# Substitutions in a nanobody designed against 2-oxoglutarate carboxylase

The target is the 2-oxoglutarate carboxylase large subunit from Bacteroidia, possibly just one domain of it.

Target sequence: MEKKHQQEEYVDFVVTARKYKTLLTAKYKSRPMWHKPSAGDVVSHLPGTIIKIMVEEGQAVEAGQLLLIHEAMKMQNRVVAPISGVVVELNVKEGDKITKNHLMVKIESK

Starting nanobody, numbered sequentially along the chain: EVQLVESGGGVVQPGGSLRLSCAASGFVNRRSTSYWYRQAAGIERELIASIFHRGPTSYVKSVKGRFTISRDNSENTMYLQMNSLRAEDTGLYYCAKDKPRRAAPIGSFDPADDYWGQGTLVTVSS

This is the structural model for those sequences.
Amino acid sequence: MEKKHQQEEYVDFVVTARKYKTLLTAKYKSRPMWHKPSAGDVVSHLPGTIIKIMVEEGQAVEAGQLLLIHEAMKMQNRVVAPISGVVVELNVKEGDKITKNHLMVKIESK
Amino acid sequence: EVQLVESGGGVVQPGGSLRLSCAASGFVNRRSTSYWYRQAAGIERELIASIFHRGPTSYVKSVKGRFTISRDNSENTMYLQMNSLRAEDTGLYYCAKDKPRRAAPIGSFDPADDYWGQGTLVTVSS
């Protein structure tokens, strides 16, 4: 006799991938959001601390415009807009300690 | 070698205005970024405004809408128009100009290597 929920678990469970096979499949589906790289993605290349933020979400920016100051290895880094557009994501605050490959700012051309 | 000289500081009441100037002399790279910093007593110097080349400007939140950075390339002079001044704007104001460095993904600089002025004092008090 099989029930709707337990039948699904038993099918994944019976062979070699018990509940862990089902959990592994869910883990693949719940993987962190993939961010397709684009020209407007401003990503950290070193771990460090956000010292100053010079822009806000929704703000129009031009290529070369200063966005923020990031301190890494005792050097302050002037992070500038790679393209002109609108700041659609600002994923950092002053004082944040961030890792390498953190998406700090996302700019979309419009 | 570039030399920077600030001027225009002074004493002003809250709500008042001042215009700071930063005159550059020597060989000036017109495609560089220029900055205004300020330093209140007992704290580190903070960047407050920047202007890239002839165009894009950036500001920290605390001065946005009150301060305007501009540049007159014919006079090699940069300005900071400061309106609606508050007591917390009191401090020593410096201009700075970046030096070109080896290319890096984000344009990394050591601020100690920039060109700096000696500062002009702004006091906002009743």
């Amino acid at each position: 006799m099989e029930k709707k929920h337990q039948q699904e678990e038993y099918v994944d469970f019976v062979v070699t991938a018990r509940k862990y096979k089902t959990l592994l499949t869910a883990k693949y589906k719940s993987r962190p959001m993939w961010h397709k790289p684009s020209a407007g993605d401003v990503v950290s290349h070193l771990p460090g601390t956000i010292i100053k933020i010079m822009v806000e979400e929704g703000q129009a920016v031009e290529a070369g415009q200063l966005l923020l100051i990031h301190e890494a290895m005792k050097m302050q880094n002037r992070v500038v807009a790679p393209i002109s557009g609108v700041v659609v994501e600002l994923n950092v605050k002053e004082g944040d300690k961030i890792t390498k490959n953190h998406l700090m700012v996302k700019i979309e051309s419009k | 070698e570039v030399q920077l000289v600030e001027s225009g500081g002074g004493v002003v009441q809250p709500g008042g205005s001042l215009r700071l100037s930063c005159a550059a002399s020597g060989f000036v790279n017109r495609r560089s970024t220029s900055y205004w910093y300020r330093q209140a007593a007992g704290i580190e110097r903070e960047l407050i405004a920047s202007i890239f080349h002839r165009g894009p400007t950036s500001y920290v939140k605390s001065v946005k809408g009150r301060f305007t950075i501009s540049r007159d390339n014919s006079e090699n002079t940069m300005y900071l128009q400061m309106n609606s001044l508050r007591a917390e704007d009191t401090g020593l104001y410096y201009c700075a100009k970046d030096k070109p460095r080896r290319a890096a993904p984000i344009g990394s600089f050591d601020p100690a290597d920039d060109y700096w002025g000696q500062g002009t004092l702004v006091t906002v008090s009743s």

Every structure here is a prediction, and every effect on binding is computed rather than measured.

## Step 1: P56A

Alanine replaces Pro56 in the binder's CDR2, where the ring rests against target Glu62 and Gln65. The variant ranks better and becomes the parent, the design on which further substitutions are made. Ala56 touches the same residues, so the contacts do not explain the gain. Removing proline's backbone constraint may let the loop settle.

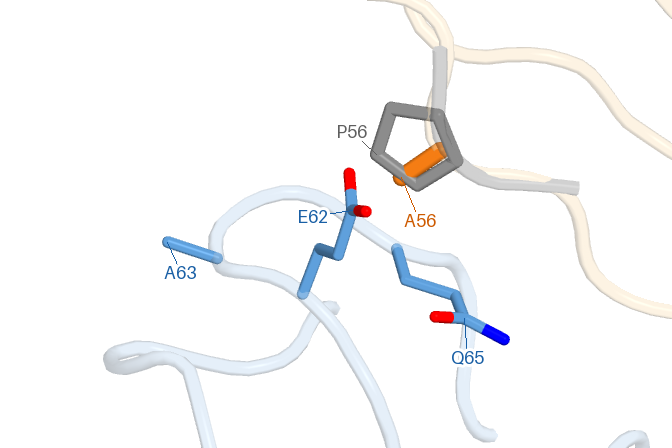
P56A beside target Glu62, Ala63 and Gln65, with the old side chain gray, the new one orange and target residues blue. The close-ups each come from a single predicted structure, whose polar contacts are dashed; some don't hold up in repeat predictions, and the text doesn't count them.

## Step 2: A103M

Ala103 in CDR3, which has no steady contact with the target, becomes methionine. The ranking is essentially unchanged, and the parent stays. The longer side chain finds no lasting partner either, which probably explains the neutral result.

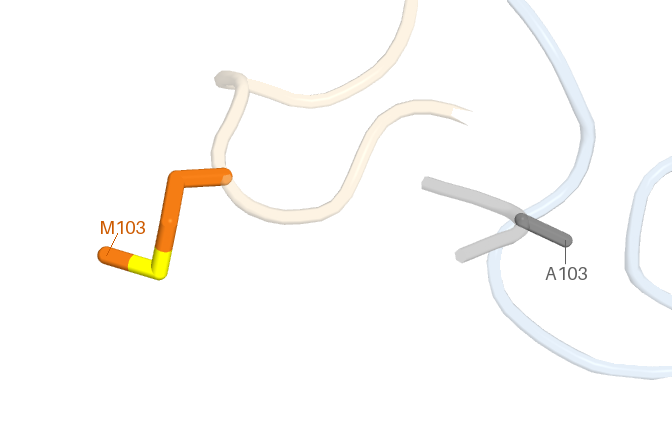
A103M, with the old binder laid onto the new pose and no target residue close enough to draw.

## Step 3: S50Y

Ser50 in CDR2, which touches target Leu66, is changed to tyrosine. The calculation strongly favors this substitution, and it is carried forward.

Tyr50 lies against target Met54, Gln65 and Leu66, and hydrogen-bonds to Gln65 and the Leu66 backbone. Its ring likely fills space that serine leaves empty while still offering a hydroxyl. Nearby, binder Phe52 and Arg54 reach target Glu62, and binder Ser58 hydrogen-bonds to the backbone of target Met54. In exchange, binder Ala56 loses its contacts and Thr57 its backbone hydrogen bond to target Gln65.

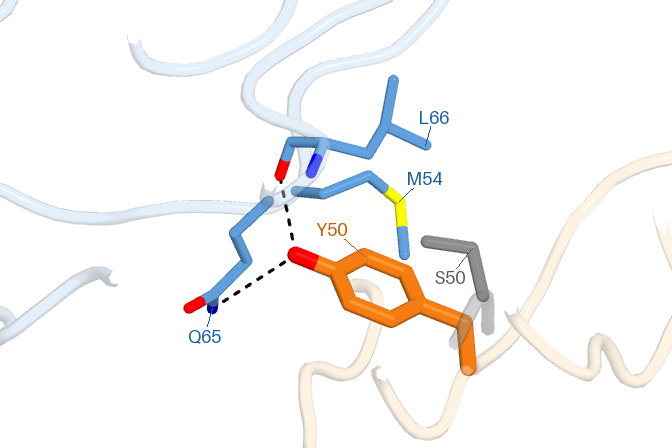
S50Y with target Met54, Gln65 and Leu66.

## Step 4: R101D/S108Y/D110T

Three CDR3 residues change together. Ser108 only grazes target Asn77 and Arg78, while Arg101 and Asp110 have no steady contact. The combination is predicted to boost binding and becomes the parent.

Tyr108 brushes target Val43, His45, Arg78 and Val79, Thr110 lightly meets target Gln76 and Asn77, and Asp101 has no lasting partner. These faint contacts explain little, and no single substitution can take the credit.

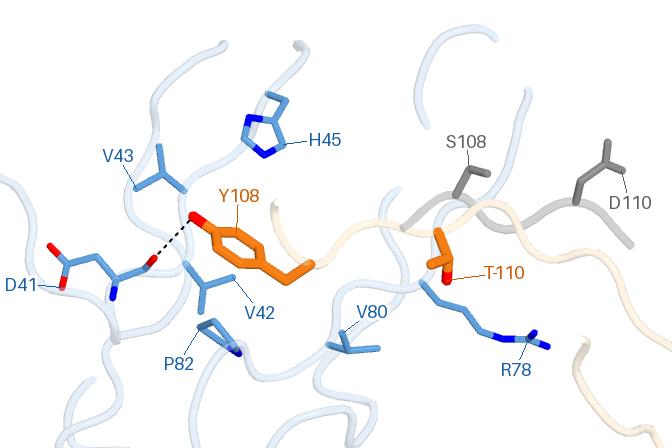
S108Y and D110T near target residues including Val43, His45 and Arg78, with the old binder laid onto the new pose.

## Step 5: F52N

Asparagine replaces Phe52 in CDR2, whose ring covers Glu62, Gly64 and Gln65 in a target loop. The result ranks far worse and is set aside.

Asn52 scarcely reaches Glu62. New contacts elsewhere, including a salt bridge from binder Asp98 to target Arg78, do not compensate. Glycine leaves the target backbone exposed, and a flat ring probably covers it better than a short amide.

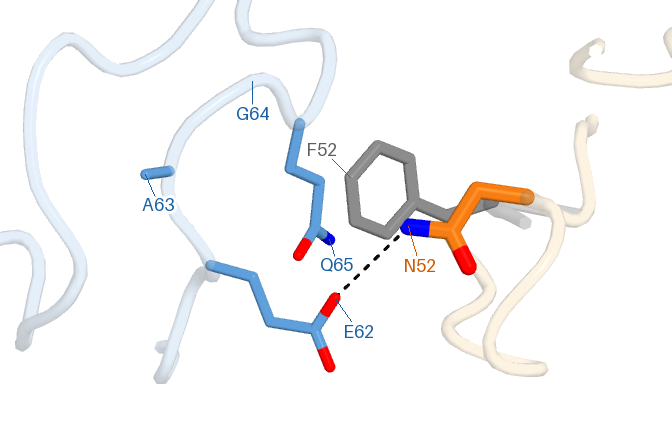
F52N beside target Glu62, Ala63, Gly64 and Gln65.

## Step 6: F52W

The same phenyl ring over target Glu62, Gly64 and Gln65 now gives way to tryptophan. This is strongly disfavored by the calculation, so Phe52 stays.

Trp52 keeps those contacts and adds target Ala63, but binder Arg54 loses touch with Glu62. The larger ring may crowd its neighbor. Touching more residues need not mean fitting better.

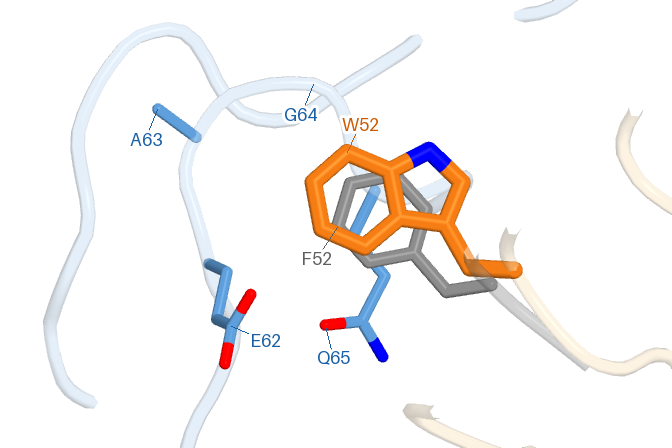
F52W with the target segment from Glu62 to Gln65.

## Step 7: F52H/P105F/P111T

Phe52, on the target's Gly64 loop, changes along with two CDR3 prolines. Pro105 has no steady contact, and Pro111 skims target Gln76 and Asn77. Predicted binding diminishes sharply, and the parent is retained.

His52 touches only target Gln65. Phe105 meets target Leu46, while Thr111 forms a backbone hydrogen bond with target Gln76 and leans on Arg78. Lost coverage of the loop may outweigh these additions, though this step cannot separate the effects.

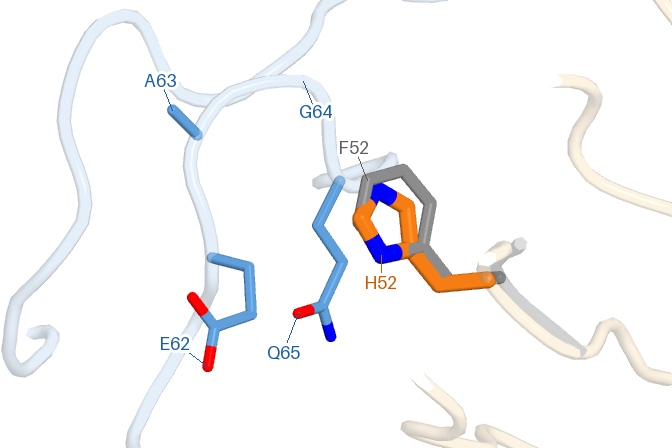
The F52H substitution beside target Glu62, Ala63, Gly64 and Gln65.

## Step 8: F52R/D98Y/D114W

Arginine replaces Phe52 on the same loop, and two CDR3 aspartates become aromatic. Asp98 lies at the edge of contact with target Arg78, and Asp114 forms a salt bridge with it. The variant ranks far worse and is dropped.

The prediction cannot place this binder reliably, so no new contacts can be read. Losing both the phenyl ring and the charge pair is a plausible cause, but their shares are unknown.

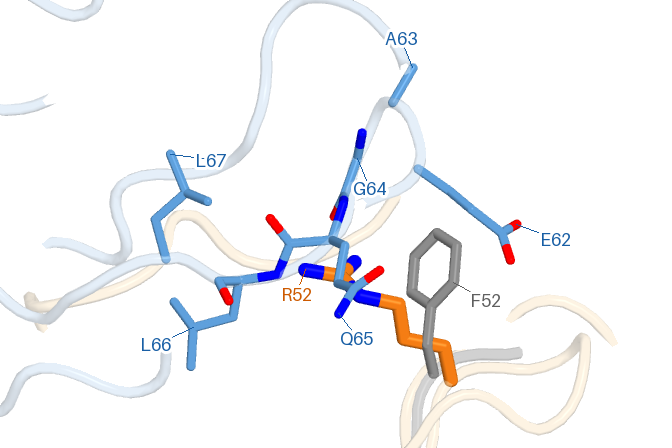
F52R, with the variant laid onto the parent's pose, near target Glu62 to Leu67.

## Step 9: I106R

Ile106 in CDR3 has no stable target partner and is replaced by arginine. The calculation is indifferent, leaving the parent in place. Arg106 reaches target His45, and binder Tyr108 meets target His70, but these contacts seem to add little.

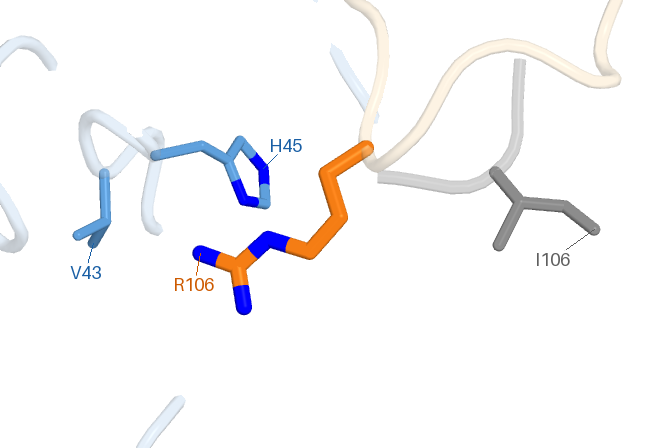
I106R near target Val43 and His45, with the old binder laid onto the new pose.

## Step 10: I106W

Tryptophan now replaces the same unengaged Ile106. The variant ranks about level with the parent and is not kept. Trp106 lies against target His45 and Val79, and the pose shifts. Since neither a charged nor an aromatic replacement changes the ranking, this position appears tolerant.

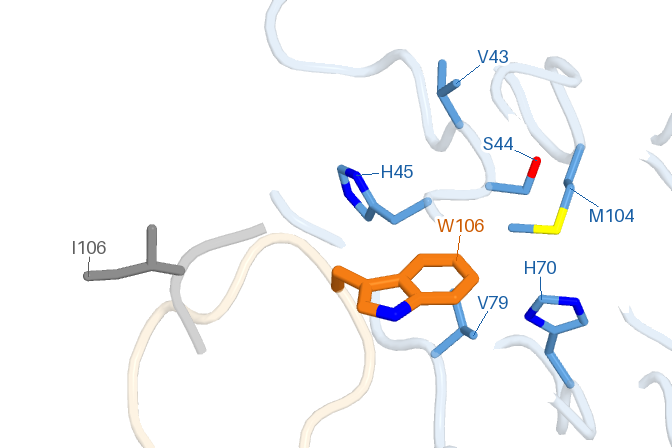
I106W near target residues including His45, His70 and Val79, with the old binder laid onto the new pose.

## Step 11: P105M

Pro105, a CDR3 residue without lasting target contact, becomes methionine. Predicted binding holds steady, and the proline stays. Although binder Tyr108 picks up target His70, Met105 finds no steady partner, suggesting that it sits outside the working interface.

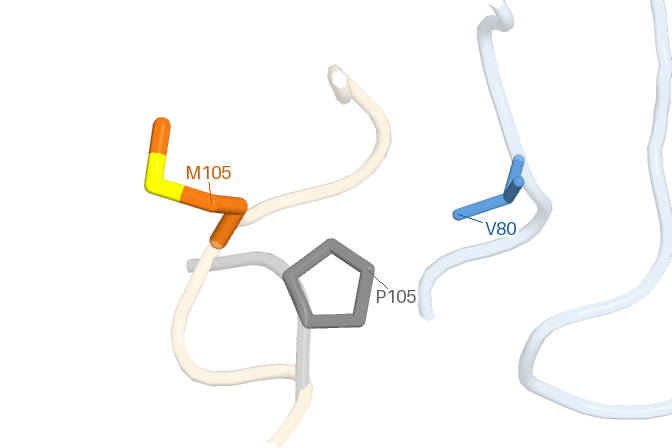
P105M with target Val80.

## Step 12: F52H

Histidine alone replaces binder Phe52 against target Glu62, Gly64 and Gln65. The calculation strongly disfavors it, and the parent stands.

His52 retains only Gln65, so a smaller, more polar ring apparently cannot cover the loop. This substitution is enough for a large loss by itself, which makes it a likely cause of the result in step 7.

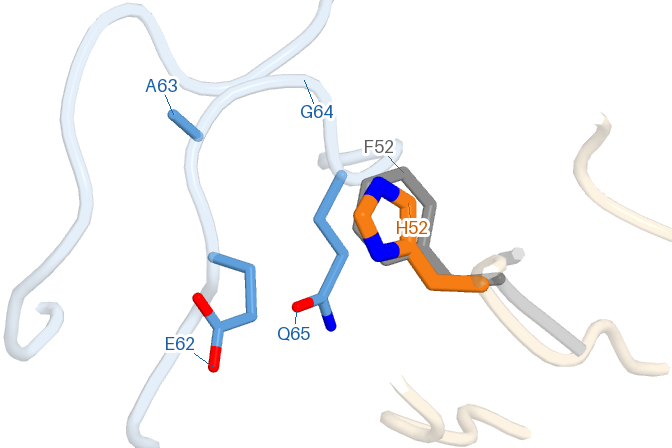
F52H alone, with target Glu62, Ala63, Gly64 and Gln65.

## Step 13: S58G

Ser58 in CDR2 touches target Met54 and hydrogen-bonds to its backbone. Changing it to glycine is predicted to diminish binding greatly, so serine is kept.

Gly58 makes only glancing contact with Met54, and the hydrogen bond is gone. The missing hydroxyl is the likely cost, perhaps compounded by a more flexible backbone.

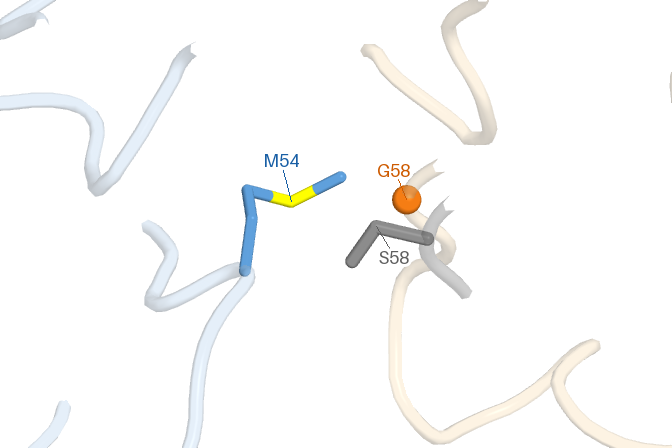
S58G beside target Met54.

## Step 14: A112V

Valine replaces Ala112, a CDR3 residue with no steady hold on the target. The variant ranks better and becomes the parent.

Val112 nestles against target Gln76, Asn77 and Arg78, and its backbone hydrogen-bonds with that of Gln76. Binder Phe109 gains target His70, while binder Ser58 loses its packing with target Met54 but keeps the hydrogen bond. Beta-branched valine prefers an extended conformation, which may help CDR3 align with this target strand.

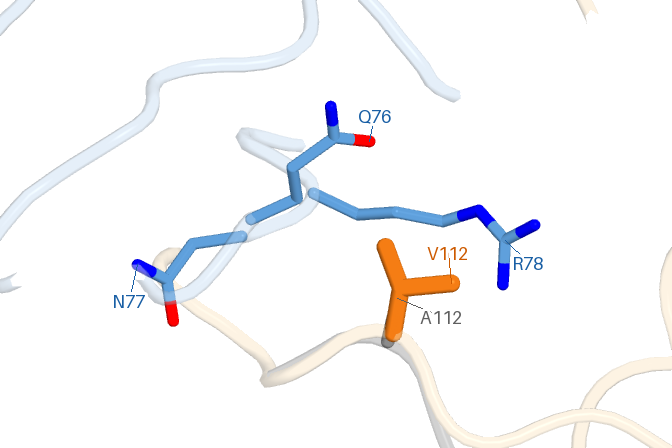
A112V with target Gln76, Asn77 and Arg78.

## Step 15: T110P

Proline replaces Thr110 in CDR3, which in the current parent shares a backbone hydrogen bond with target Arg78. The substitution is disfavored by the calculation and is not adopted.

Pro110 merely grazes target Asn77. Binder Tyr108 also loses target Val42 and Val80, including its backbone bond to the latter. Proline has no amide hydrogen and restricts the chain, so it probably disrupts the pairing along the strand.

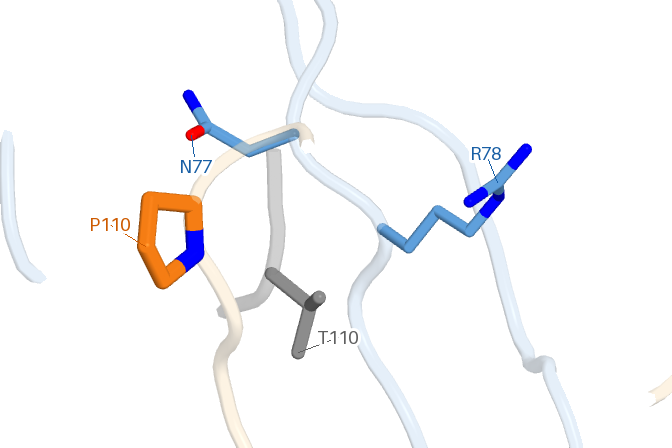
T110P beside target Asn77 and Arg78.

## Step 16: F52N

Asparagine is tried again, now in the parent carrying Val112, where Phe52 still covers target Glu62, Gly64 and Gln65. It ranks far worse and is discarded.

Asn52 hardly touches Glu62, binder Arg54 loses its salt bridge to that residue, and binder Tyr108 leaves target Val42. The change in CDR3 apparently does not relieve the need for the phenyl ring.

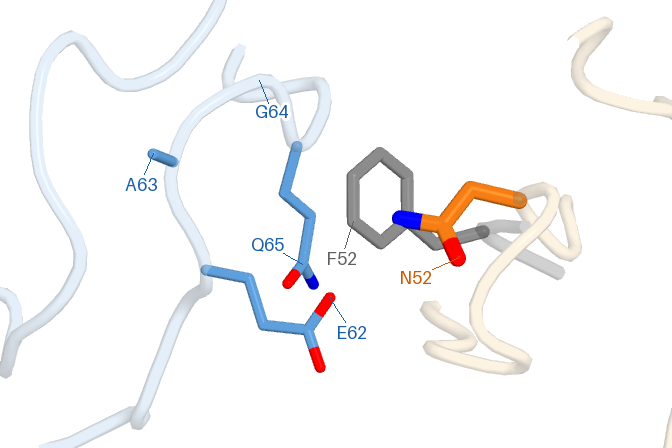
F52N with the target segment from Glu62 to Gln65.

## The final design

The best design overall comes from step 14 and carries S50Y/P56A/R101D/S108Y/D110T/A112V. It ranks far better than the start, and its interface is predicted with confidence.

Final sequence: EVQLVESGGGVVQPGGSLRLSCAASGFVNRRSTSYWYRQAAGIERELIAYIFHRGATSYVKSVKGRFTISRDNSENTMYLQMNSLRAEDTGLYYCAKDKPDRAAPIGYFTPVDDYWGQGTLVTVSS

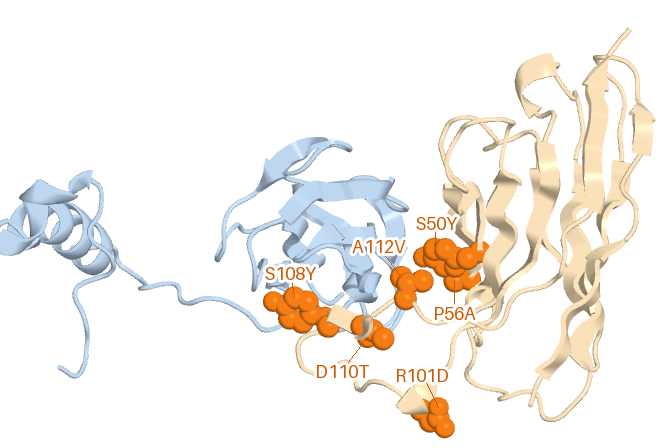
The whole final complex, with the target pale blue, the binder pale orange and side chains that differ from the start as orange spheres.

## What this target wants from a binder

In CDR2, the predictions favor tyrosine at position 50, combining a ring against target Met54 and Leu66 with hydrogen bonds. They favor phenylalanine at 52 over the target's Gly64 loop, and a serine hydroxyl at 58 for the backbone of target Met54.

In CDR3, they favor a backbone that can pair with the target strand: binder Tyr108 with Val80, Thr110 with Arg78, and the beta-branched Val112 with Gln76. The binder's aromatic Phe109 fits among target residues including His70, Val79 and Met104, though it is never varied.

Around these regions, binder Tyr35, Tyr37 and Asp114 engage target Arg78. Binder Glu46, Arg54 and Lys64 form modelled salt bridges with target Lys52, Glu62 and Glu56, respectively. None of these polar contacts is tested alone.

The predictions argue against asparagine, histidine or tryptophan at binder position 52, glycine at 58 and proline at 110. Larger side chains at 103, 105 and 106 bring no computed benefit on their own, even when they reach the target.